# Designing a minibinder against an ArsR family regulator

The target is an ArsR family transcriptional regulator from Haloferacales.

Target sequence: MEQREEPPAGMLDELARVPVDEALDALNHSQRREVLMKLLTRDSQESLPVVFADSKGSADELDRAVTADYAHLSKLAEYGFISWNRDTQEVTQGSNFGDIDPLLQLLADNEAELPDSWL

Starting binder sequence: SSKKSRIRTAEAWLKKLGEIAERFEKGEIKSKEEALKMVDIVERMIDQYVSDKEVAKELKKIIKDAKELIKKGKLNLEFVRKRGAELIKKIEAQ

Predicted starting complex, target first:
């Protein structure tokens, strides 16, 4: 991605990586915010177990919850904000975590000033 | 994949199966059919996400037996723990 020539404006805006847009999109769901905030407080090598919905509900509820969890983790991994080991169901900071880290830190530092539902 | 990685893989999926087995044992799952559906979901996840073919094959053997125990009303956490320990020992011996 970083190896492309600079093209005419507008033609590559949709193709180019835009870290702030990716960071804002990543934060546009409560489950993704929760994962990212948990990783903020860990060393880059420290893993976070994947949070599955409990299997306390029906099979249909389990299926939907697992599917949603995987879609969220897939999106974060696609942006590079997490590294997801599907075999062990563990998540660590990804190679692009540094692109969202300052925003996460800003939110964490000002949590008392944010609406309760934000973090 | 490494021996340690295969052990961690097996442990993660056995934990999920054990949670289902414990709920079944406690009567917290509505029916045998519901429990079979939950185990089918775990099996599907293993097929989709476990890249190590030998670990996946061994986990599916345990799942096959778990399904038979569900049909008999006999699935419990101890079955999963015992079969899980046997799998871990097998991996360690490789």
């Amino acid at each position: 991605m970083e190896q492309r020539e600079e093209p005419p404006a507008g033609m590559l805006d949709e193709l180019a990586r835009v870290p702030v847009d990716e960071a804002l999109d990543a934060l546009n769901h409560s489950q993704r915010r929760e994962v990212l905030m948990k990783l903020l407080t860990r060393d880059s090598q420290e893993s976070l177990p994947v949070v599955f919905a409990d299997s306390k509900g029906s099979a249909d509820e389990l299926d939907r919850a697992v599917t949603a969890d995987y879609a969220h983790l897939s999106k974060l991994a696609e942006y590079g904000f997490i590294s997801w080991n599907r075999d062990t169901q563990e998540v660590t900071q990804g190679s692009n975590f540094g692109d969202i880290d300052p925003l996460l830190q800003l939110l964490a530092d000002n949590e008392a000033e944010l609406p309760d539902s934000w973090l | 994949s490494s021996k340690k990685s295969r052990i961690r893989t097996a442990e993660a999926w056995l934990k999920k199966l054990g949670e289902i087995a414990e709920r079944f044992e406690k009567g917290e799952i509505k029916s045998k059919e519901e429990a079979l559906k939950m185990v089918d979901i775990v099996e599907r996840m293993i097929d989709q996400y476990v890249s190590d073919k030998e670990v996946a094959k061994e986990l599916k053997k345990i799942i096959k037996d778990a399904k038979e125990l569900i049909k008999k009303g006999k699935l419990n956490l101890e079955f999963v723990r015992k079969r899980g320990a046997e799998l871990i020992k097998k991996i360690e011996a490789q």

Every structure here is a prediction, and every verdict on binding is computed from those structures rather than measured.

## Along the binder's two interface helices

What happens when the starting binder takes Glu34Asp and Tyr49Trp, both in helix 2? Computed binding goes up, and this design becomes the template. Asp34 keeps the glutamate's contacts with target Ser58 and Ala59, including a hydrogen bond to the Ala59 backbone. Trp49 retains target Tyr70 and Arg86 and also reaches Trp84 and Gln89. The larger ring may explain the gain, though the two mutations are not separated.

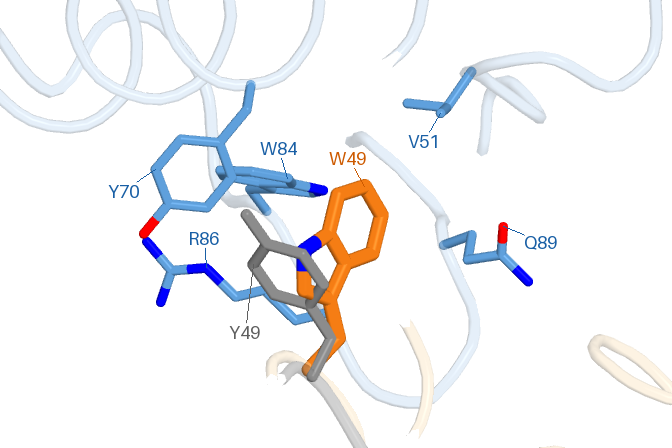
Tyr49Trp near target Tyr70, Trp84, Arg86 and Gln89, with the old side chain gray, the new one orange and target residues blue. The close-ups each come from a single predicted structure, whose polar contacts are dashed; a bond that most other predictions lack is treated as absent in the text.

How does Arg44Gly, also in helix 2, fare? The design is about level by the score, and the template stays. Arg44 forms a salt bridge with target Asp63, whereas glycine makes no lasting contact. The bridge seems to contribute little, perhaps because water competes well for both charges.

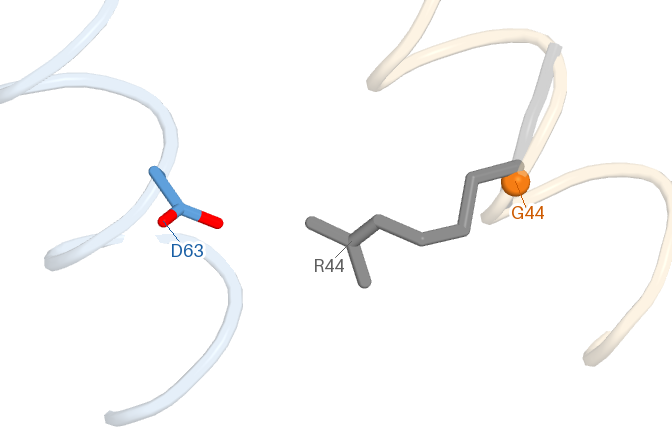
Arg44Gly beside target Asp63.

What about Lys16Leu in helix 1, together with Trp49Tyr? This is a far poorer predicted binder, with no reliable placement on the target. In the template, Lys16 lies against target Phe52 and hydrogen-bonds to Gln89, a bond leucine's side chain cannot make. Since the starting design accommodates Tyr49, suspicion falls mainly on Leu16.

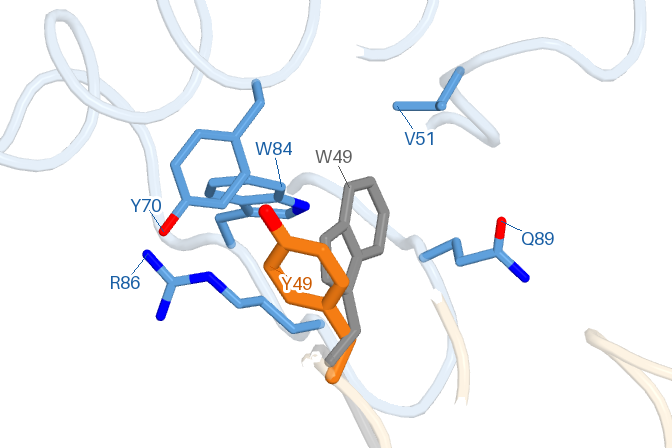
Trp49Tyr, overlaid on the template's pose, near target Tyr70, Trp84, Arg86 and Gln89.

## Helix 2 and its neighbors

Where do Asp34Asn and Met38Leu take the template? Computed binding drops sharply, and the model cannot settle on a complex. Both positions face target Ser58 and Ala59, and Met38 also reaches Leu62. Asparagine removes a charge, while leucine replaces a flexible chain with a shorter, branched one. Either could disturb the fit.

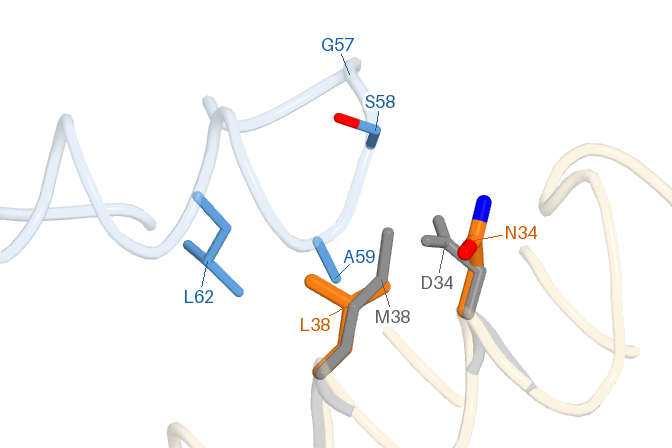
Met38Leu and Asp34Asn, overlaid on the template's pose, near target Ser58, Ala59 and Leu62.

And if the mutations are Met38Asp and Met45Leu? The design underperforms badly in silico, and its position on the target is uncertain. Aspartate would put a charge where Met38 covers target Ala59 and Leu62, which is probably costly. Leucine might also fit target Phe52 and Val66 less well than Met45 does.

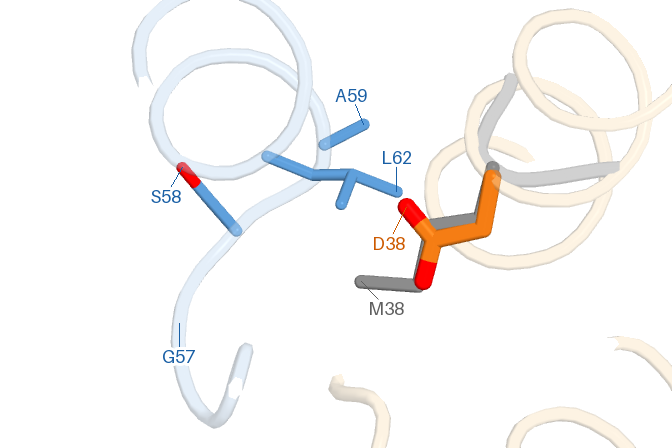
Met38Asp, overlaid on the template's pose, near target Ser58, Ala59 and Leu62.

What comes of pairing Ile41Met in helix 2 with Ser51Ala in the following loop? The result is far inferior by the score, with no dependable binding mode. Ile41 rests against target Leu62 and Asp63, and binder Ser51 hydrogen-bonds to target Asp87 through both backbone and side chain. Losing the hydroxyl is a plausible cause, although the longer methionine may share the blame.

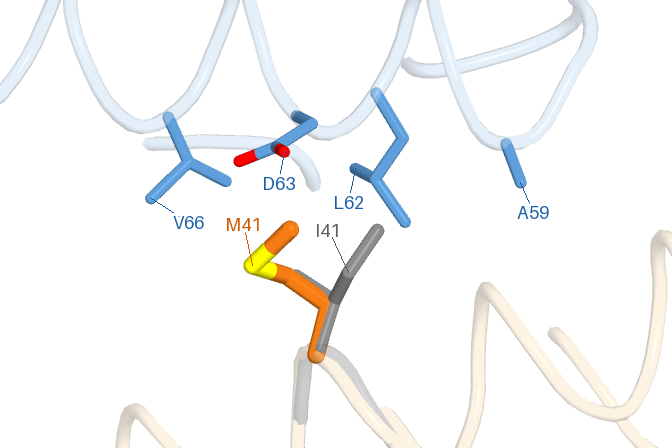
Ile41Met, overlaid on the template's pose, near target Leu62, Asp63 and Val66.

How does the binder respond to Trp49Gln with Ala66Met in helix 3? Computed binding rises sharply, and both mutations enter the template. Gln49 gives up target Gln89 but stays against Tyr70, Trp84 and Arg86, adding a hydrogen bond to Arg86. Binder Met45 now reaches target Tyr70 too. A slimmer polar side chain may suit this mixed aromatic and charged patch. Binder position 66 has no steady target contact before or after, though an indirect contribution remains possible.

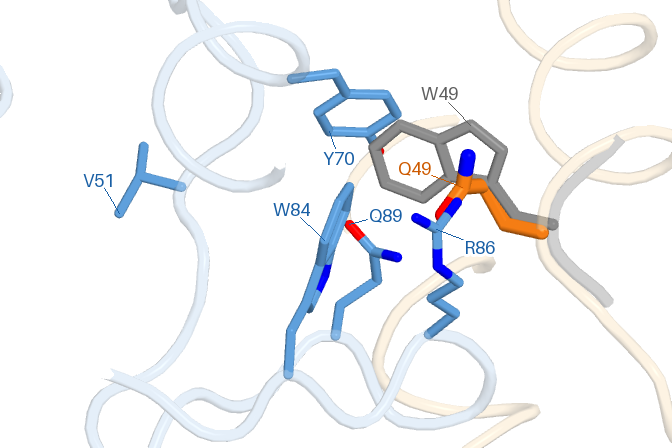
Trp49Gln among target Tyr70, Trp84, Arg86 and Gln89.

## Where helices 1 and 2 meet the target

What do Trp13Gln in helix 1 and Met38His do? They make a much poorer predicted binder, which the model cannot place with confidence. Trp13 hydrogen-bonds to the backbone of target Asp87 and leans on Gln89, and glutamine lacks its broad surface. Histidine brings a rigid polar ring to the spot beside target Leu62. Both changes could be costly.

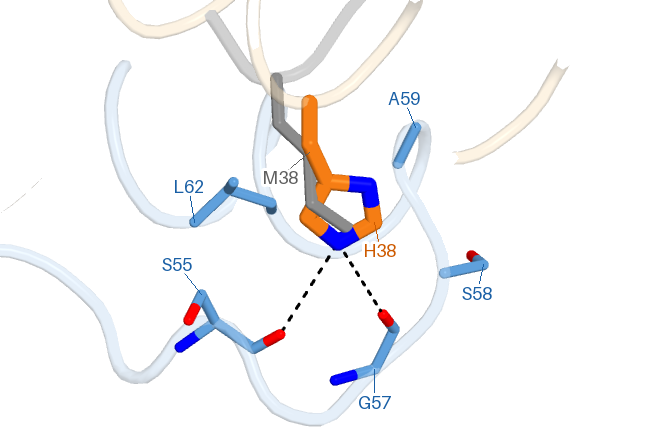
Met38His near target Ser58, Ala59 and Leu62.

What follows from Trp13Leu combined with Met45Trp? The design is far inferior by the score, and the binder shifts. Leu13 touches target Phe52 but loses the Asp87 hydrogen bond and the Gln89 contact. Trp45 keeps target Phe52 and Val66 while trading Tyr70 for Gln89. Binder Lys16 also loses its hold on target Val50 and Gln89, and Asp34 leaves target Ser58. Moving the bulky ring between helices seems to upset the wider fit.

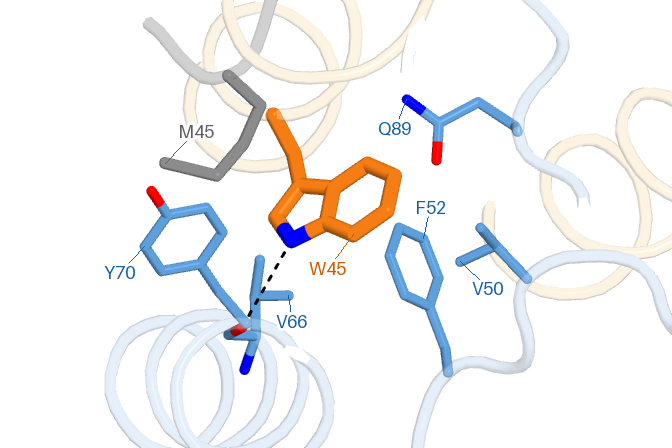
Met45Trp among target Phe52, Val66, Tyr70 and Gln89.

## Around binder positions 34 and 38

How does Asp34Leu fare alongside Asp52Asn in the binder's loop? Computed binding falls steeply, and the binder docks differently. Leu34 cannot make the side-chain hydrogen bond to target Ala59 and ends up grazing target Val20 and Asp99. Binder position 52 loses only a faint contact with target Asp87, so position 34 is the likelier cause.

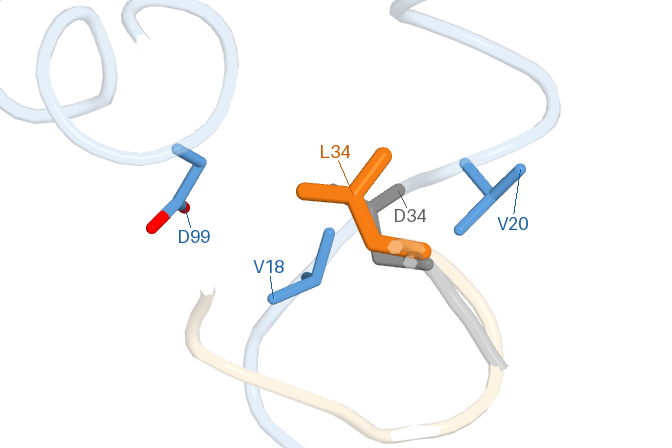
Asp34Leu near target Val18, Val20 and Asp99, with the old binder overlaid on the new pose.

What if the pair is Asp34Gln and Val42Leu, both in helix 2? This design underperforms by a wide margin in silico. Gln34 preserves the hydrogen bond to target Ala59 but no longer nestles against Ser58 and Ala59. Leu42 loses the contact that valine makes with target Phe52. Keeping the hydrogen bond is apparently not enough when the surrounding fit loosens.

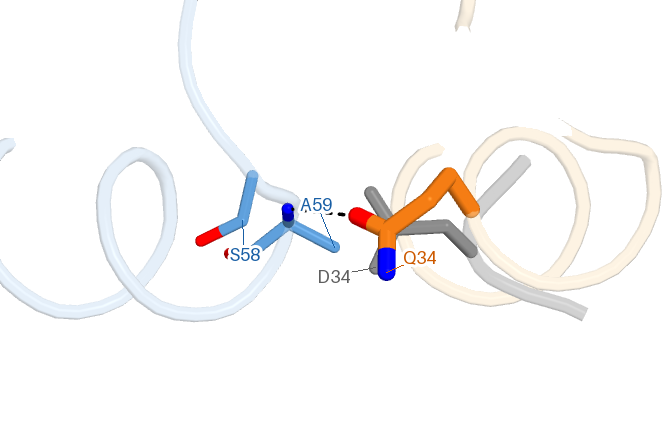
Asp34Gln beside target Ser58 and Ala59.

What does Met38Leu do alone? Computed binding goes down a long way. Leucine retains target Leu62 but loses Ser58 and Ala59, and binder Asp34 slips off Ser58 as well. This isolated change suggests that hydrophobicity is insufficient here and that methionine's reach and flexibility matter. It could also account for the earlier drop with Asp34Asn.

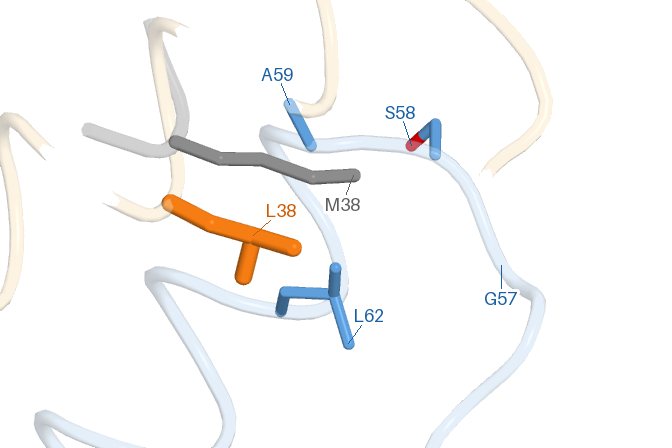
Met38Leu near target Ser58, Ala59 and Leu62.

## Helix 1 and the target loop from Val50 to Ala59

What is the effect of Arg23His in helix 1 with Val50Gln in the binder's loop? The design is a far poorer predicted binder, with no trustworthy docking. Arg23 hydrogen-bonds to the backbones of target Ser55, Lys56 and Gly57, a network that the shorter histidine is unlikely to span. Binder Val50 only brushes target Asp87, which points toward position 23 without proving it.

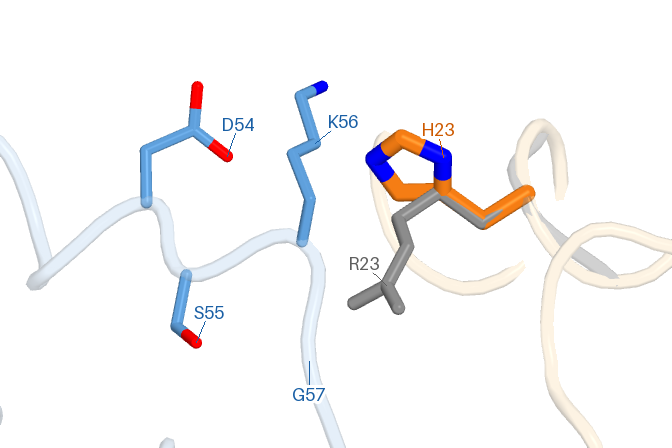
Arg23His, overlaid on the template's pose, near target Ser55, Lys56 and Gly57.

How does Lys16Gln perform? It outperforms the template in silico and is carried forward. Lys16 hydrogen-bonds to the backbone of target Val50 and touches Phe52 and Gln89. Glutamine leaves Gln89, bonds to the backbones of Val50, Phe52 and Ala53, and lies against Val51 and Phe52. Its amide can both donate and accept hydrogen bonds, which probably suits an exposed backbone. Binder Trp13, Lys15 and Glu19 also gain contacts with target Phe52, Val51 and Ala53, respectively.

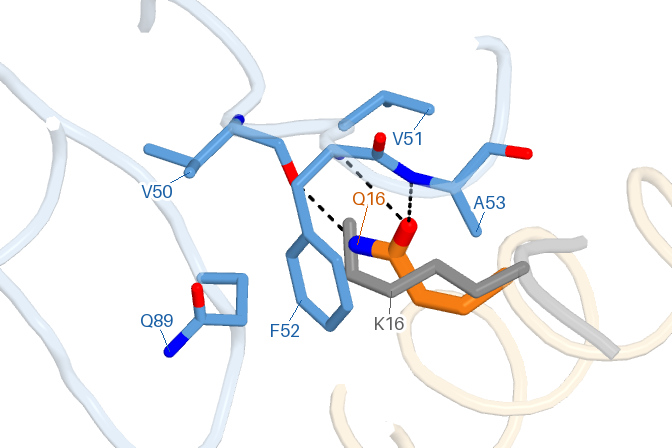
Lys16Gln beside target Val50, Val51, Phe52 and Ala53.

One helical turn along, what does Ile20Tyr bring? Computed binding goes down, so isoleucine stays. Ile20 sits against target Ala53, whereas tyrosine reaches Leu62 instead. Binder Gln49 picks up target Trp84, but Trp13 loses target Phe52, and both Lys15 and Gln16 lose target Val51. The larger ring seems to ease helix 1 away from the loop.

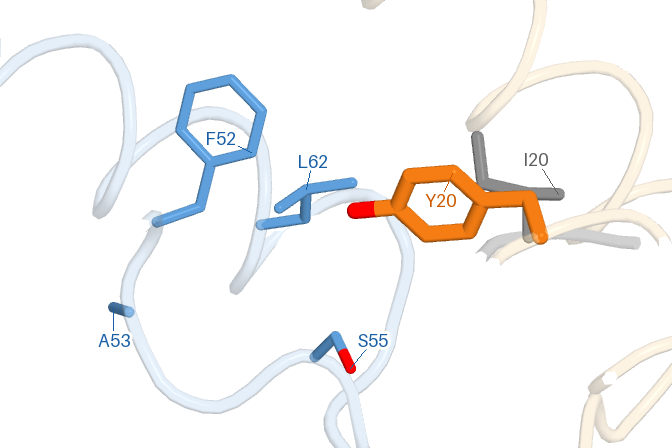
Ile20Tyr near target Phe52, Ala53 and Leu62.

What happens with Arg23Asp and Asp34Phe together? The design is far inferior by the score, and no convincing complex emerges. Aspartate cannot donate arginine's hydrogen bonds to the backbone of target Ser55 through Gly57, and phenylalanine cannot bond to target Ala59 as Asp34 does. Either loss might loosen the binder's grip on this stretch.

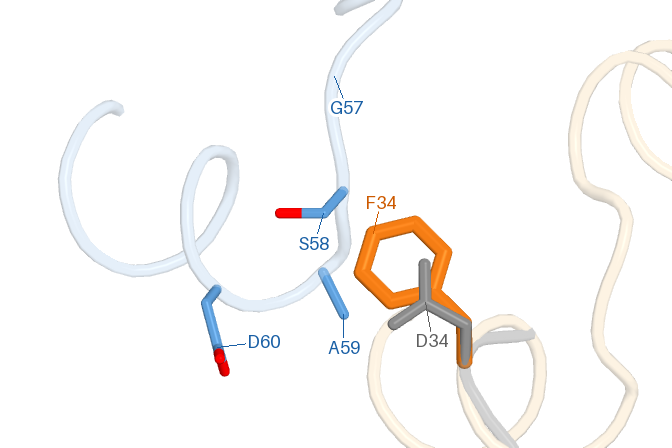
Asp34Phe, overlaid on the template's pose, near target Gly57, Ser58 and Ala59.

And Gln16Leu on its own? Computed binding plunges, leaving the binder's placement unresolved. Leucine is close to glutamine in size but has no side-chain groups to bond with the backbone of target Val50, Phe52 and Ala53. Together with the earlier Lys16Leu design, this argues that position 16 needs a hydrogen-bonding tip.

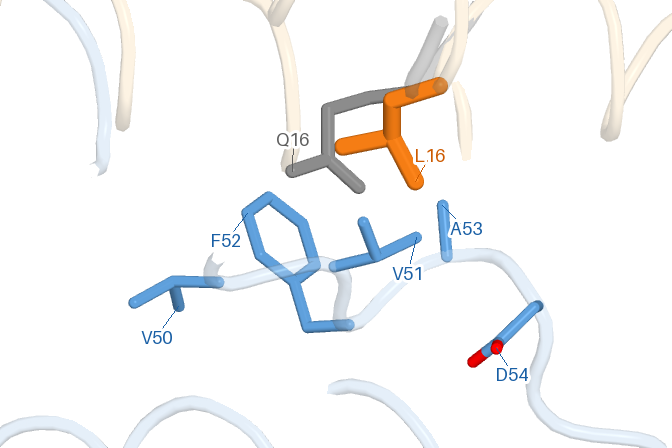
Gln16Leu, overlaid on the template's pose, near target Val50, Phe52 and Ala53.

Where do Glu19Lys in helix 1 and Ile41Thr in helix 2 leave the design? Computed binding is essentially unchanged, and the template is kept. Lys19 touches target Ala53 and Asp54 just as glutamate does, despite the reversed charge. Thr41 gives up isoleucine's packing against target Ala59, Leu62 and Asp63 and only skims Asp63 and Val66, while binder Gln16 gains contact with target Ala53. Both positions may be tolerant, or a gain may offset a loss.

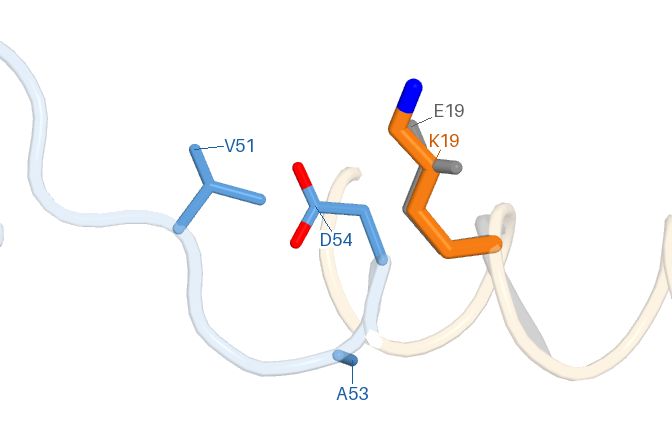
Glu19Lys near target Val51, Ala53 and Asp54.

## The whole interface

The best design carries Lys16Gln, Glu34Asp, Tyr49Gln and Ala66Met. It is a far better predicted binder than the starting design, and its interface is modelled with confidence.

Final binder sequence: SSKKSRIRTAEAWLKQLGEIAERFEKGEIKSKEDALKMVDIVERMIDQQVSDKEVAKELKKIIKDMKELIKKGKLNLEFVRKRGAELIKKIEAQ

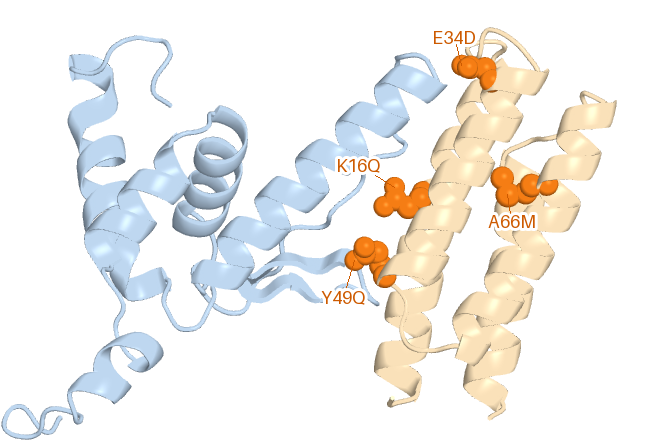
The final complex, with the target pale blue, the binder pale orange and the side chains that differ from the start as orange spheres.

So what does this target want? The predictions favor polar side chains that bond to the backbone of its long loop. These are binder Gln16 at target Val50, Phe52 and Ala53, binder Arg23 at target Ser55 through Gly57, and an acidic residue at binder position 34 beside target Ala59. They also favor closely fitted hydrophobic residues, with binder Met38 at target Ser58, Ala59 and Leu62, binder Ile20 at target Ala53, and binder Val42 and Met45 at target Phe52. Beyond that loop, they favor binder Trp13 and Ser51 bonding to target Asp87, and binder Gln49 bonding to target Arg86.

The evidence is firmest for positions 16, 20 and 38, each changed alone, while the other preferences rest on paired mutations. Binder Arg44 appears dispensable, and positions 19 and 41 may allow some freedom. The predictions argue against leucine at 16 or 38 and tyrosine at 20 and, less certainly, against bulk at 45 or removing the hydrogen-bonding groups at 13, 23, 34 and 51.